# Reshaping a nanobody's interface with an FeS cluster biogenesis protein

The target, an FeS cluster biogenesis domain-containing protein from Paenibacillus: MQITMTDGAVEQIKNKLPAGDGELKLAFDTEDCGCAVTGVPTLWITDRPNKQDVRAEGTPIPVWYDKHHELYFEDRMTLDYEPSRGDFVLKSRGQIYNAKMRLVDKRQQH

The starting binder, a nanobody: QVKLQESGGGLVQPGESLTLSCAVSVRVESLNRVGWYRQAPGKQREMVASIGKLGTTHYLDSVKGRFTVSRDNTKNTVKLQMNSLKPEDTAIYYCNAIMFSSSRLYEYWGQGTQVTVSS

Structure prediction before any mutation:
Amino acid sequence: MQITMTDGAVEQIKNKLPAGDGELKLAFDTEDCGCAVTGVPTLWITDRPNKQDVRAEGTPIPVWYDKHHELYFEDRMTLDYEPSRGDFVLKSRGQIYNAKMRLVDKRQQH
Amino acid sequence: QVKLQESGGGLVQPGESLTLSCAVSVRVESLNRVGWYRQAPGKQREMVASIGKLGTTHYLDSVKGRFTVSRDNTKNTVKLQMNSLKPEDTAIYYCNAIMFSSSRLYEYWGQGTQVTVSS
């Protein structure tokens, strides 16, 4: 899976992820609703990649994702930042996956 | 909600062919990915074949060149053509669909259809 990061997205991630202190992960935030399993694409800052995590291609900042989630997305994606709303945007040529994507620091969480 | 109904399973001899079909209750082109998983007794479920919204396909290595996934937007169906069947292809085959709606991922499964390749 190839992800293109825009300059705005790179700048915002660098502001929150000090060099060498953690890893960036494209993950799904699962809600407990007592119904069908659902998830929302979210950017996580983690301490280190999990054993099942693989690296996306073409990113100036390393991005990890669970290999089992690869089929949820497309082969070519763009990670953008919308400064007027302060949100990340995950999209492809054909659709927007999340227009209000959060960057969440998961380090030291259980 | 999205309903998936498999058909076309059965008992065949090694080297024969089967075509699995999956009827989809929504327009199949609205789905981000559709495809087929299988689970043999005592094994983990595995992806067999899938096709994305833009037509990109993925196959399990052991079925490449033998199986072909396709979709028919007119009939709202997903098909798996299985050629040169082997006893190791014996499993329950599940239709699977992925849809993003309002930034949420939804995953749907059919009830499964048995494929048995006798030795």
């Amino acid at each position: 899976m190839q992800i293109t990061m825009t300059d705005g997205a790179v700048e915002q991630i660098k502001n929150k992820l000090p060099a060498g202190d953690g890893e960036l992960k494209l993950a799904f935030d699962t809600e407990d609703c007592g119904c069908a399993v659902t998830g929302v694409p979210t950017l996580w800052i983690t301490d280190r990649p999990n054993k099942q995590d693989v690296r996306a291609e073409g990113t100036p900042i390393p991005v990890w994702y669970d290999k089992h989630h690869e089929l949820y997305f497309e082969d070519r994606m763009t990670l953008d930042y919308e400064p007027s709303r302060g949100d990340f945007v995950l999209k492809s040529r054909g659709q927007i996956y999340n227009a209000k994507m959060r960057l969440v620091d998961k380090r030291q969480q259980h | 909600q999205v309903k998936l109904q498999e058909s076309g399973g059965g008992l065949v001899q090694p080297g024969e062919s089967l075509t699995l079909s999956c009827a989809v209750s929504v327009r199949v082109e609205s789905l981000n990915r559709v495809g087929w998983y299988r689970q043999a007794p005592g094994k983990q479920r595995e992806m067999v074949a899938s096709i994305g919204k833009l037509g990109t396909t993925h196959y399990l290595d052991s079925v490449k060149g033998r199986f072909t996934v396709s979709r028919d937007n007119t009939k709202n169906t997903v098909k798996l053509q299985m050629n040169s069947l082997k006893p190791e292809d014996t499993a329950i085959y599940y239709c699977n669909a992925i849809m993003f709606s309002s930034s949420r991922l939804y995953e749907y499964w059919g009830q499964g259809t048995q494929v048995t390749v006798s030795s």

Numbering runs sequentially along each chain, not by an antibody scheme. All structures and binding effects here are computed, and none is measured.

The site combines a helix carrying L71 and Y72, strands carrying F28, T38 to P41, Q95, Y97 and N98, and the neighboring loops. The nanobody's CDR3 loop supplies most of the starting contacts, helped by CDR1 and the framework residue M47. Each trial is compared with the reference, the best design so far.

## Trial 1: N to E at position 32, S to L at 50, S to G at 103, Y to D at 106

The binder's N32 hydrogen-bonds to target Q95, and S50 grazes target L71. S103 hydrogen-bonds to the target's N98 and Y97 backbone, while Y106 rests on target T38.

What these changes produce is weaker predicted binding. No reliable pose emerges. Glycine cannot make serine's side-chain hydrogen bonds, but any of the changes could be responsible.

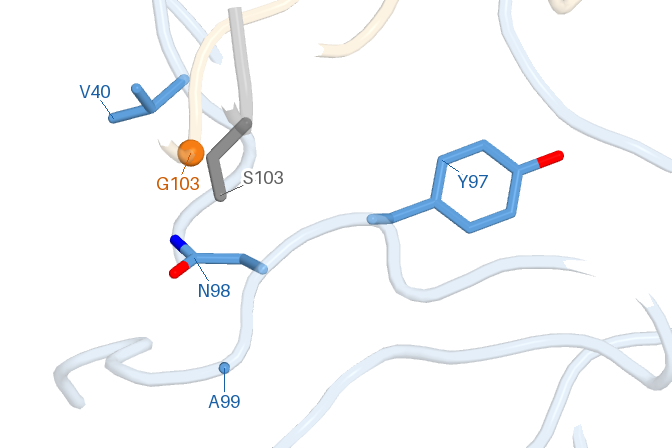
S to G at position 103 near target V40, Y97, N98 and A99, with the old side chain gray, the new orange and the target blue. In every panel, a dashed line is a polar contact in that particular model; a bond that most other predictions lack is treated as absent in the text.

## Trial 2: F to G at position 100, R to S at 104

In CDR3, F100 lies against target F28, P41 and Y97. R104 forms a salt bridge with target E31 and touches V40.

Predicted affinity goes down, and the variant has no dependable placement. Removing both a buried ring and a charge pair plausibly leaves CDR3 poorly anchored.

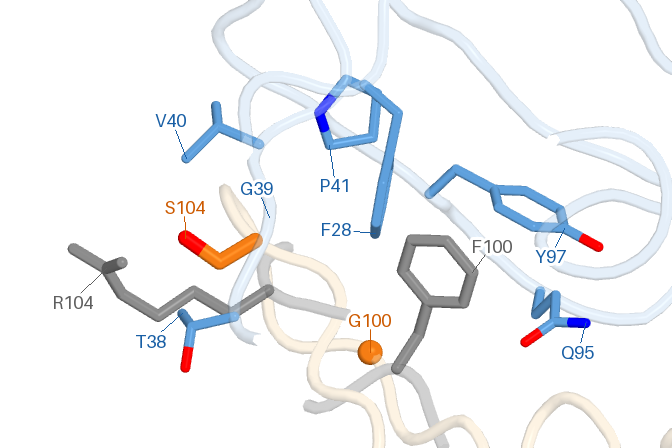
The changes at 100 and 104 beside target F28, P41 and Y97.

## Trial 3: H to K at position 58, E to H at 107

H58, in CDR2, only brushes target L71 and D75. E107, in CDR3, touches and hydrogen-bonds to target Y72.

The modelled effect is favorable, and this variant becomes the reference. K58 lies along target L71 and forms salt bridges with E70 and D75. H107 still touches Y72, without the hydrogen bond. A long, positive side chain reaching acidic residues is a likely gain, though neither change is tested alone.

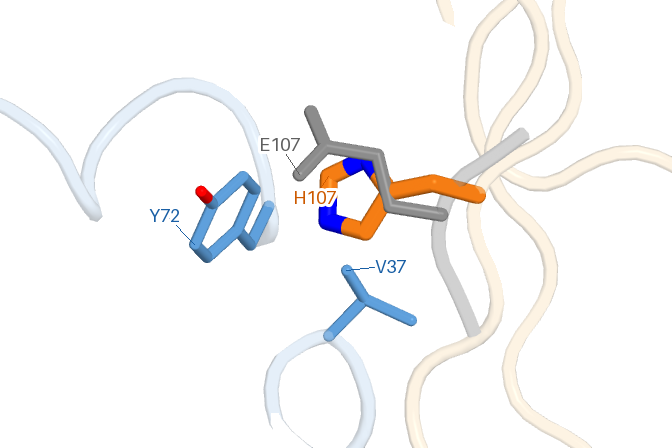
E to H at position 107 beside target V37 and Y72.

## Trial 4: G to S at position 52, F to W at 100

The binder's G52 has no lasting target contact. F100 sits among target F28, P41, Y72, F73 and Y97.

The predicted grip is tighter than before, so both changes carry forward. W100 keeps those neighbors, reaches target Q95 and hydrogen-bonds to the Y72 backbone, while S52 finds no steady partner. The larger ring may help, although serine could also stiffen CDR2.

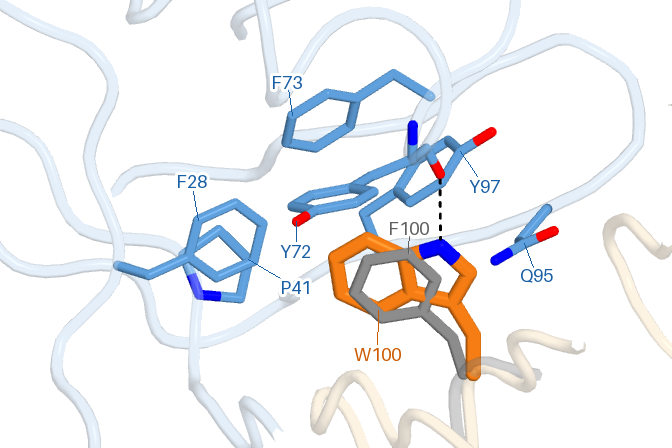
F to W at position 100 among target F28, P41, Y72, F73, Q95 and Y97.

## Trial 5: N to S at position 32, T to I at 57, I to L at 98, W to F at 100

N32 hydrogen-bonds to target Q95, T57 has no steady partner, and I98 touches target Y72. W100 occupies the aromatic patch just described.

Together the changes are a large predicted gain, and they define the new reference. S32 and L98 keep their predecessors' partners, I57 stays clear of the target, and F100 gives up target Y72 and Q95. CDR2 now hydrogen-bonds to target E74 through S52 and the backbones of K53 and L54. This may outweigh the loss of S103's bond to target Y97 and Y106's contact with target T38, but no single change can be credited.

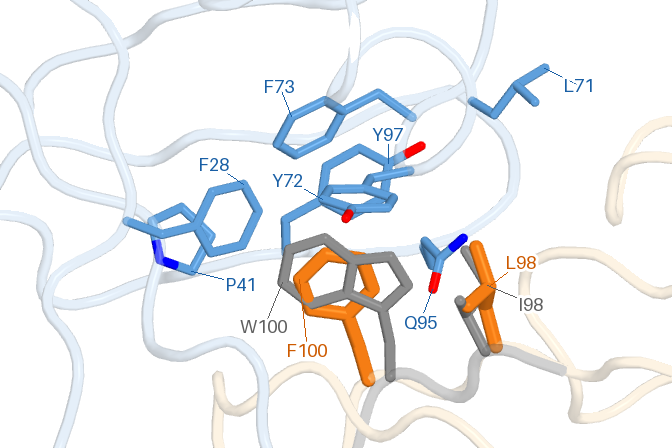
The changes at 98 and 100 beside target F28, Y72, F73 and Y97.

## Trial 6: S to E at position 103, L to A at 105

S103 hydrogen-bonds to target N98. L105 nestles against target F28, T38 and Y72, pairing its backbone with T38 and G39.

The result is far weaker predicted binding, with no credible pose. Alanine probably leaves a hydrophobic gap, and glutamate may fit poorly in serine's place.

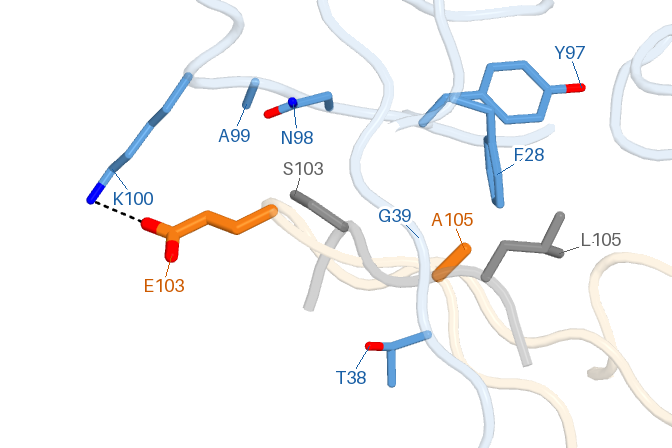
The changes at 103 and 105 near target F28, T38, G39 and N98.

## Trial 7: R to K at position 33, Y to S at 106

R33 lies against target L71 and hydrogen-bonds to its backbone. Y106 covers target V37.

Predicted affinity falls sharply, and the pose is uncertain. Lysine keeps the charge but lacks arginine's reach and flat hydrogen-bonding head. Either that or losing the tyrosine ring could matter.

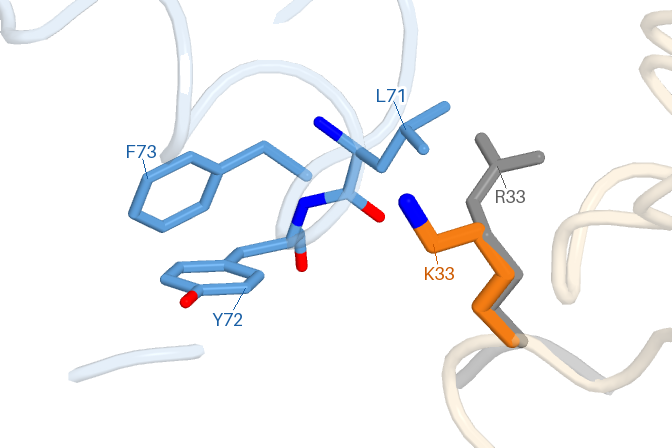
R to K at position 33, overlaid on the reference pose, near target L71, Y72 and F73.

## Trial 8: S to N at position 32, L to I at 54

S32 hydrogen-bonds to target Q95. L54 touches target E74, R93 and G94, and its backbone bonds to E74.

The computed effect is strongly unfavorable. N32 keeps the Q95 bond, but I54 only skims target E74, and S52 and K53 lose their bonds to it. Isoleucine branches closer to the backbone than leucine, which may unseat CDR2.

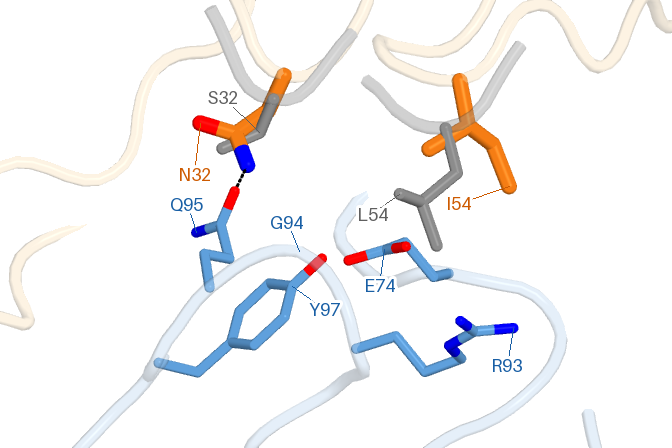
The changes at 32 and 54 beside target E74, R93, G94 and Q95.

## Trial 9: S to N at position 32, S to G at 52, K to R at 53, H to E at 107

S32 bonds to target Q95, while S52 and the K53 backbone hold target E74. H107 rests on target Y72, hydrogen-bonds to T38 and pairs backbones with A36.

The predicted grip is much looser. N32 and R53 both bond to target Q95, but CDR2 releases E74, and E107 makes only glancing contacts. Loosening both loops probably costs more than S103 recovers by bonding to target Y97 again.

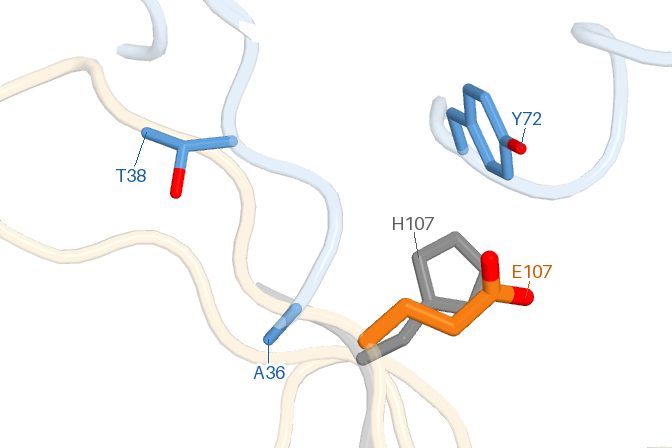
H to E at position 107 beside target A36, T38 and Y72.

## Trial 10: L to K at position 54, T to N at 56, S to I at 103, Y to T at 106

In CDR2, L54 holds target E74, and T56 grazes E74 and D75. In CDR3, S103 bonds to target N98, and Y106 covers target V37.

The set is a large predicted loss, leaving no trustworthy pose. Isoleucine lacks serine's hydroxyl and threonine offers less surface than tyrosine, but the causes cannot be separated.

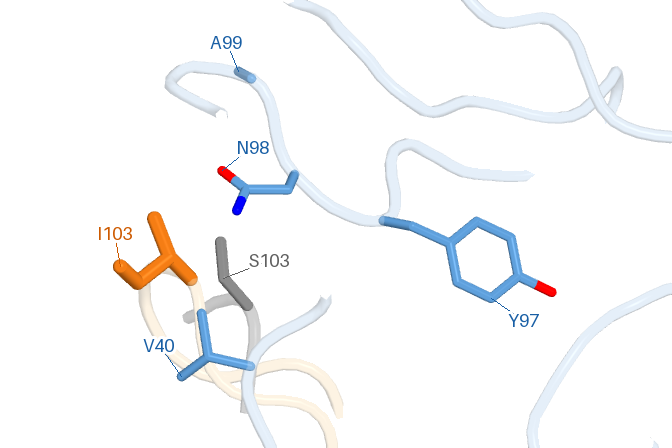
S to I at position 103 near target V40, Y97, N98 and A99.

## Trial 11: L to K at position 98, S to V at 103

The binder's L98 leans on target Y72, and S103 bonds to target N98.

These changes yield much weaker modelled binding and no settled pose. Lysine may bury a charge in a hydrophobic contact, while valine cannot replace the hydroxyl's hydrogen bond.

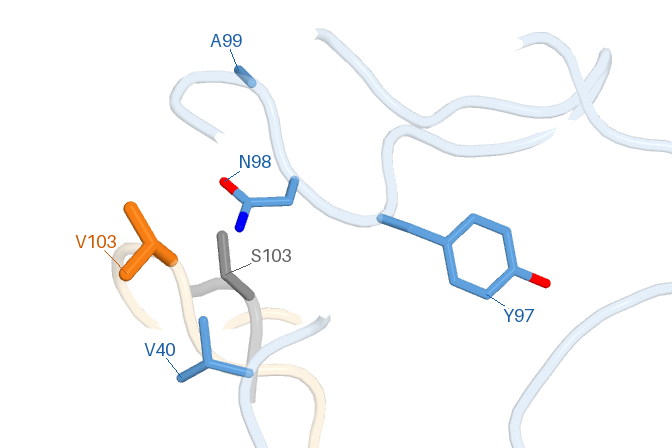
S to V at position 103 near target V40, Y97, N98 and A99.

## Trial 12: L to V at position 54, T to I at 56, K to R at 58, R to T at 104

L54 holds target E74, with T56 at its fringe. K58 and R104 form salt bridges with target D75 and E31, respectively.

Predicted affinity drops steeply, with no reliable pose. Threonine cannot form the E31 salt bridge, and valine, branched like isoleucine, may disturb CDR2.

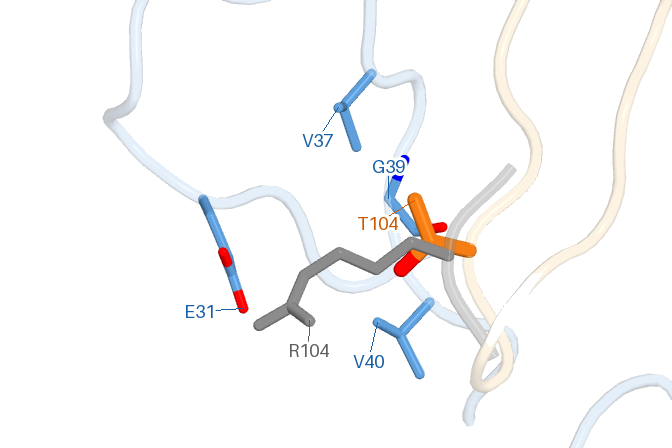
R to T at position 104, overlaid on the reference pose, near target E31, V37, G39 and V40.

## Trial 13: S to N at position 32, L to I at 98, S to G at 103, H to E at 107

S32 bonds to target Q95, L98 touches target Y72, and S103 bonds to target N98. H107 engages target A36, T38 and Y72.

The predicted effect is highly unfavorable. N32 and I98 keep their partners, whereas G103 and E107 lose their hydrogen bonds, a plausible cause. CDR2 still holds target E74, so N32 alone probably does not explain its release in trial 8.

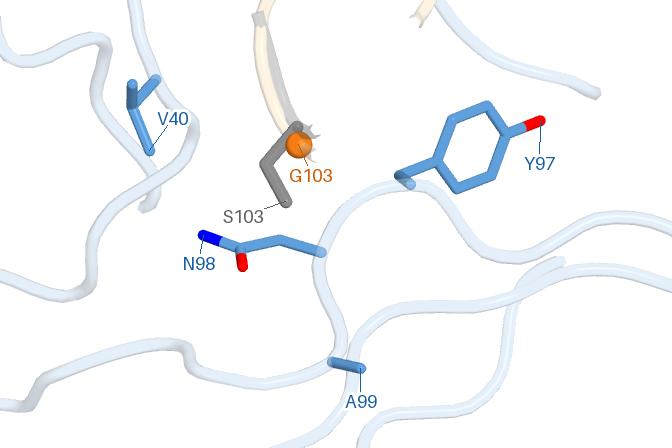
S to G at position 103 near target V40, Y97, N98 and A99.

## Trial 14: L to G at position 54, R to K at 104

L54 sits against target E74, R93 and G94. R104 pairs with target E31 and touches V37.

The modelled grip is far looser. K104 touches target V37 and V40 but misses E31, and CDR2 loses its hydrogen bonds to E74. With trial 8, this suggests that leucine's shape helps position the loop.

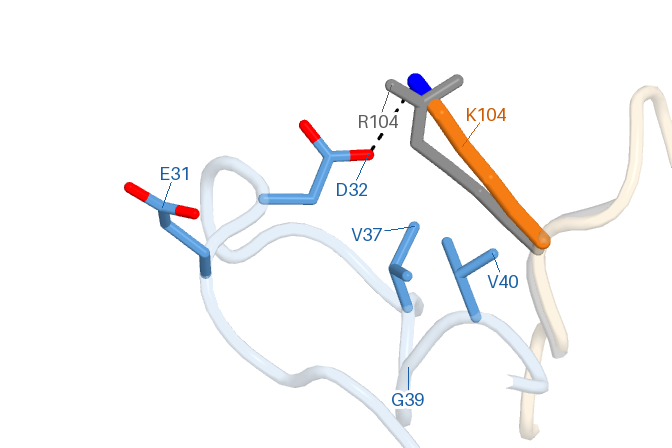
R to K at position 104 near target E31, D32, V37 and V40.

## Trial 15: S to W at position 50, H to N at 107

S50 just reaches target L71. H107 bonds to target A36 and T38 and rests on Y72.

The pair is a heavy predicted loss, and no convincing pose forms. Tryptophan may crowd the helix, and asparagine has no ring to lay against Y72.

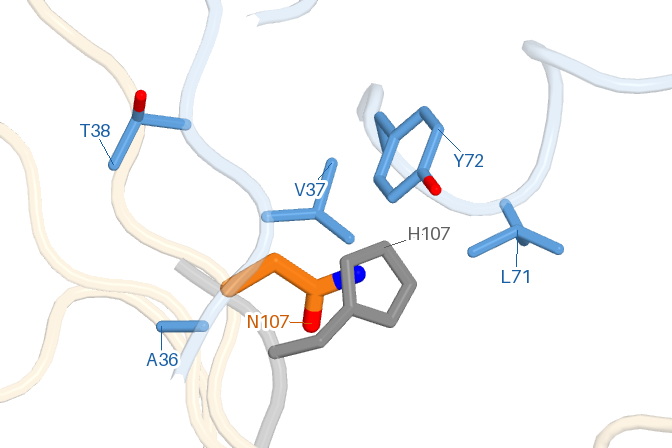
H to N at position 107 near target A36, T38 and Y72.

## Trial 16: S to Y at position 50, L to W at 98

The binder's S50 lies at the edge of target L71, and L98 meets target Y72.

The outcome is much weaker predicted binding. Y50 finds no steady partner, and W98 spreads across target Y72, F73, E74 and Y97. The pose shifts, and R33 and M47 lose target L71. The added bulk seems to displace existing contacts.

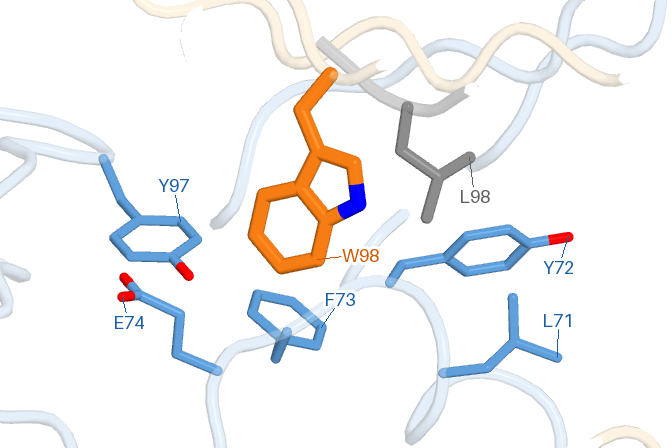
L to W at position 98 among target L71, Y72, F73, E74 and Y97.

## Trial 17: R to L at position 33, L to R at 54, L to M at 105, Y to D at 106

R33 holds target L71, and L54 holds target E74. L105 lies against target F28, T38 and Y72, with Y106 on target V37.

Predicted affinity goes far down, and the placement is unreliable. Leucine at 33 loses the side-chain hydrogen bond, and aspartate is a poor partner for V37, but the individual costs are unknown.

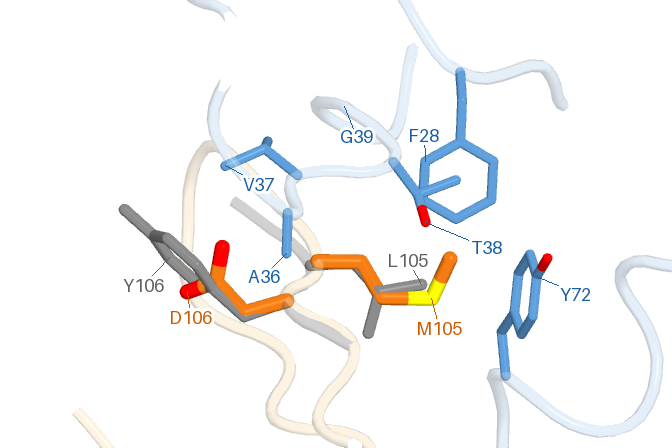
The changes at 105 and 106, overlaid on the reference pose, near target F28, V37, T38 and Y72.

## Trial 18: R to M at position 33, H to L at 107

R33 hydrogen-bonds to the target's L71 backbone, and H107 to target A36 and T38.

The computed effect is markedly unfavorable. M33 scarcely reaches L71, and L107 keeps only target Y72. The pose shifts and CDR2 releases target E74, suggesting that the lost hydrogen bonds help orient the whole binder.

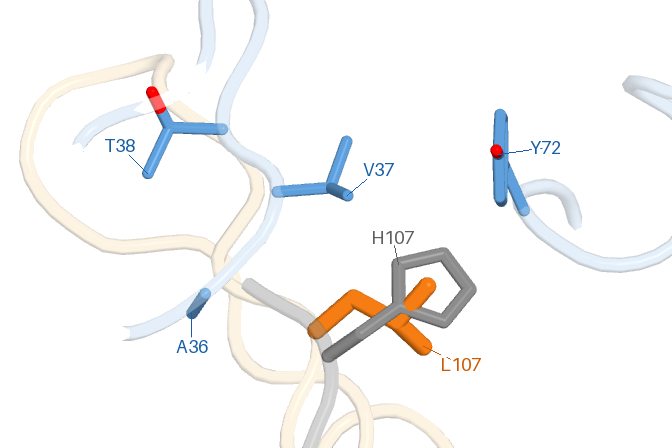
H to L at position 107 beside target A36, V37, T38 and Y72.

## The final design and what the target wants

The best design comes from trial 5: QVKLQESGGGLVQPGESLTLSCAVSVRVESLSRVGWYRQAPGKQREMVASISKLGTIKYLDSVKGRFTVSRDNTKNTVKLQMNSLKPEDTAIYYCNALMFSSSRLYHYWGQGTQVTVSS

It differs from the start at S32, S52, I57, K58, L98 and H107. Its interface is confidently modelled, and its predicted binding is far better.

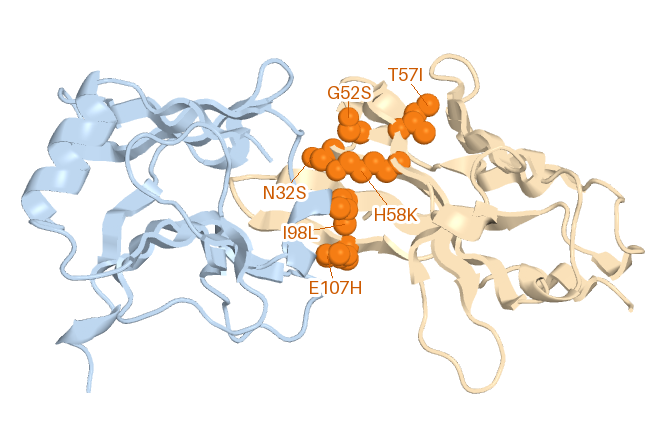
The final complex, with the target pale blue, the binder pale orange and side chains that differ from the start as orange spheres.

Because changes come in groups, each positional preference is an inference. At the center, the predictions favor hydrophobic side chains of fitting size: leucines at 98 and 105 against target Y72, and an aromatic ring at 100 against target F28, P41, F73 and Y97. Binder M47 covers target L71, and Y106 covers target V37.

Around this core they favor well-placed polar groups. Binder R33 bonds to the target's L71 backbone, serines at 32 and 103 to target Q95 and N98, and H107 to target A36 and T38. K58 and R104 answer the target's acidic D75 and E31. CDR2 holds target E74 through S52 and its own backbone, apparently seated by L54.

The predictions disfavor bulk at 50, a charge or large ring at 98, and stripping the side chains at 100 and 105. They also discourage assuming that similar residues are interchangeable: variants with lysine at 33 or 104, or isoleucine at 54, all fare much worse.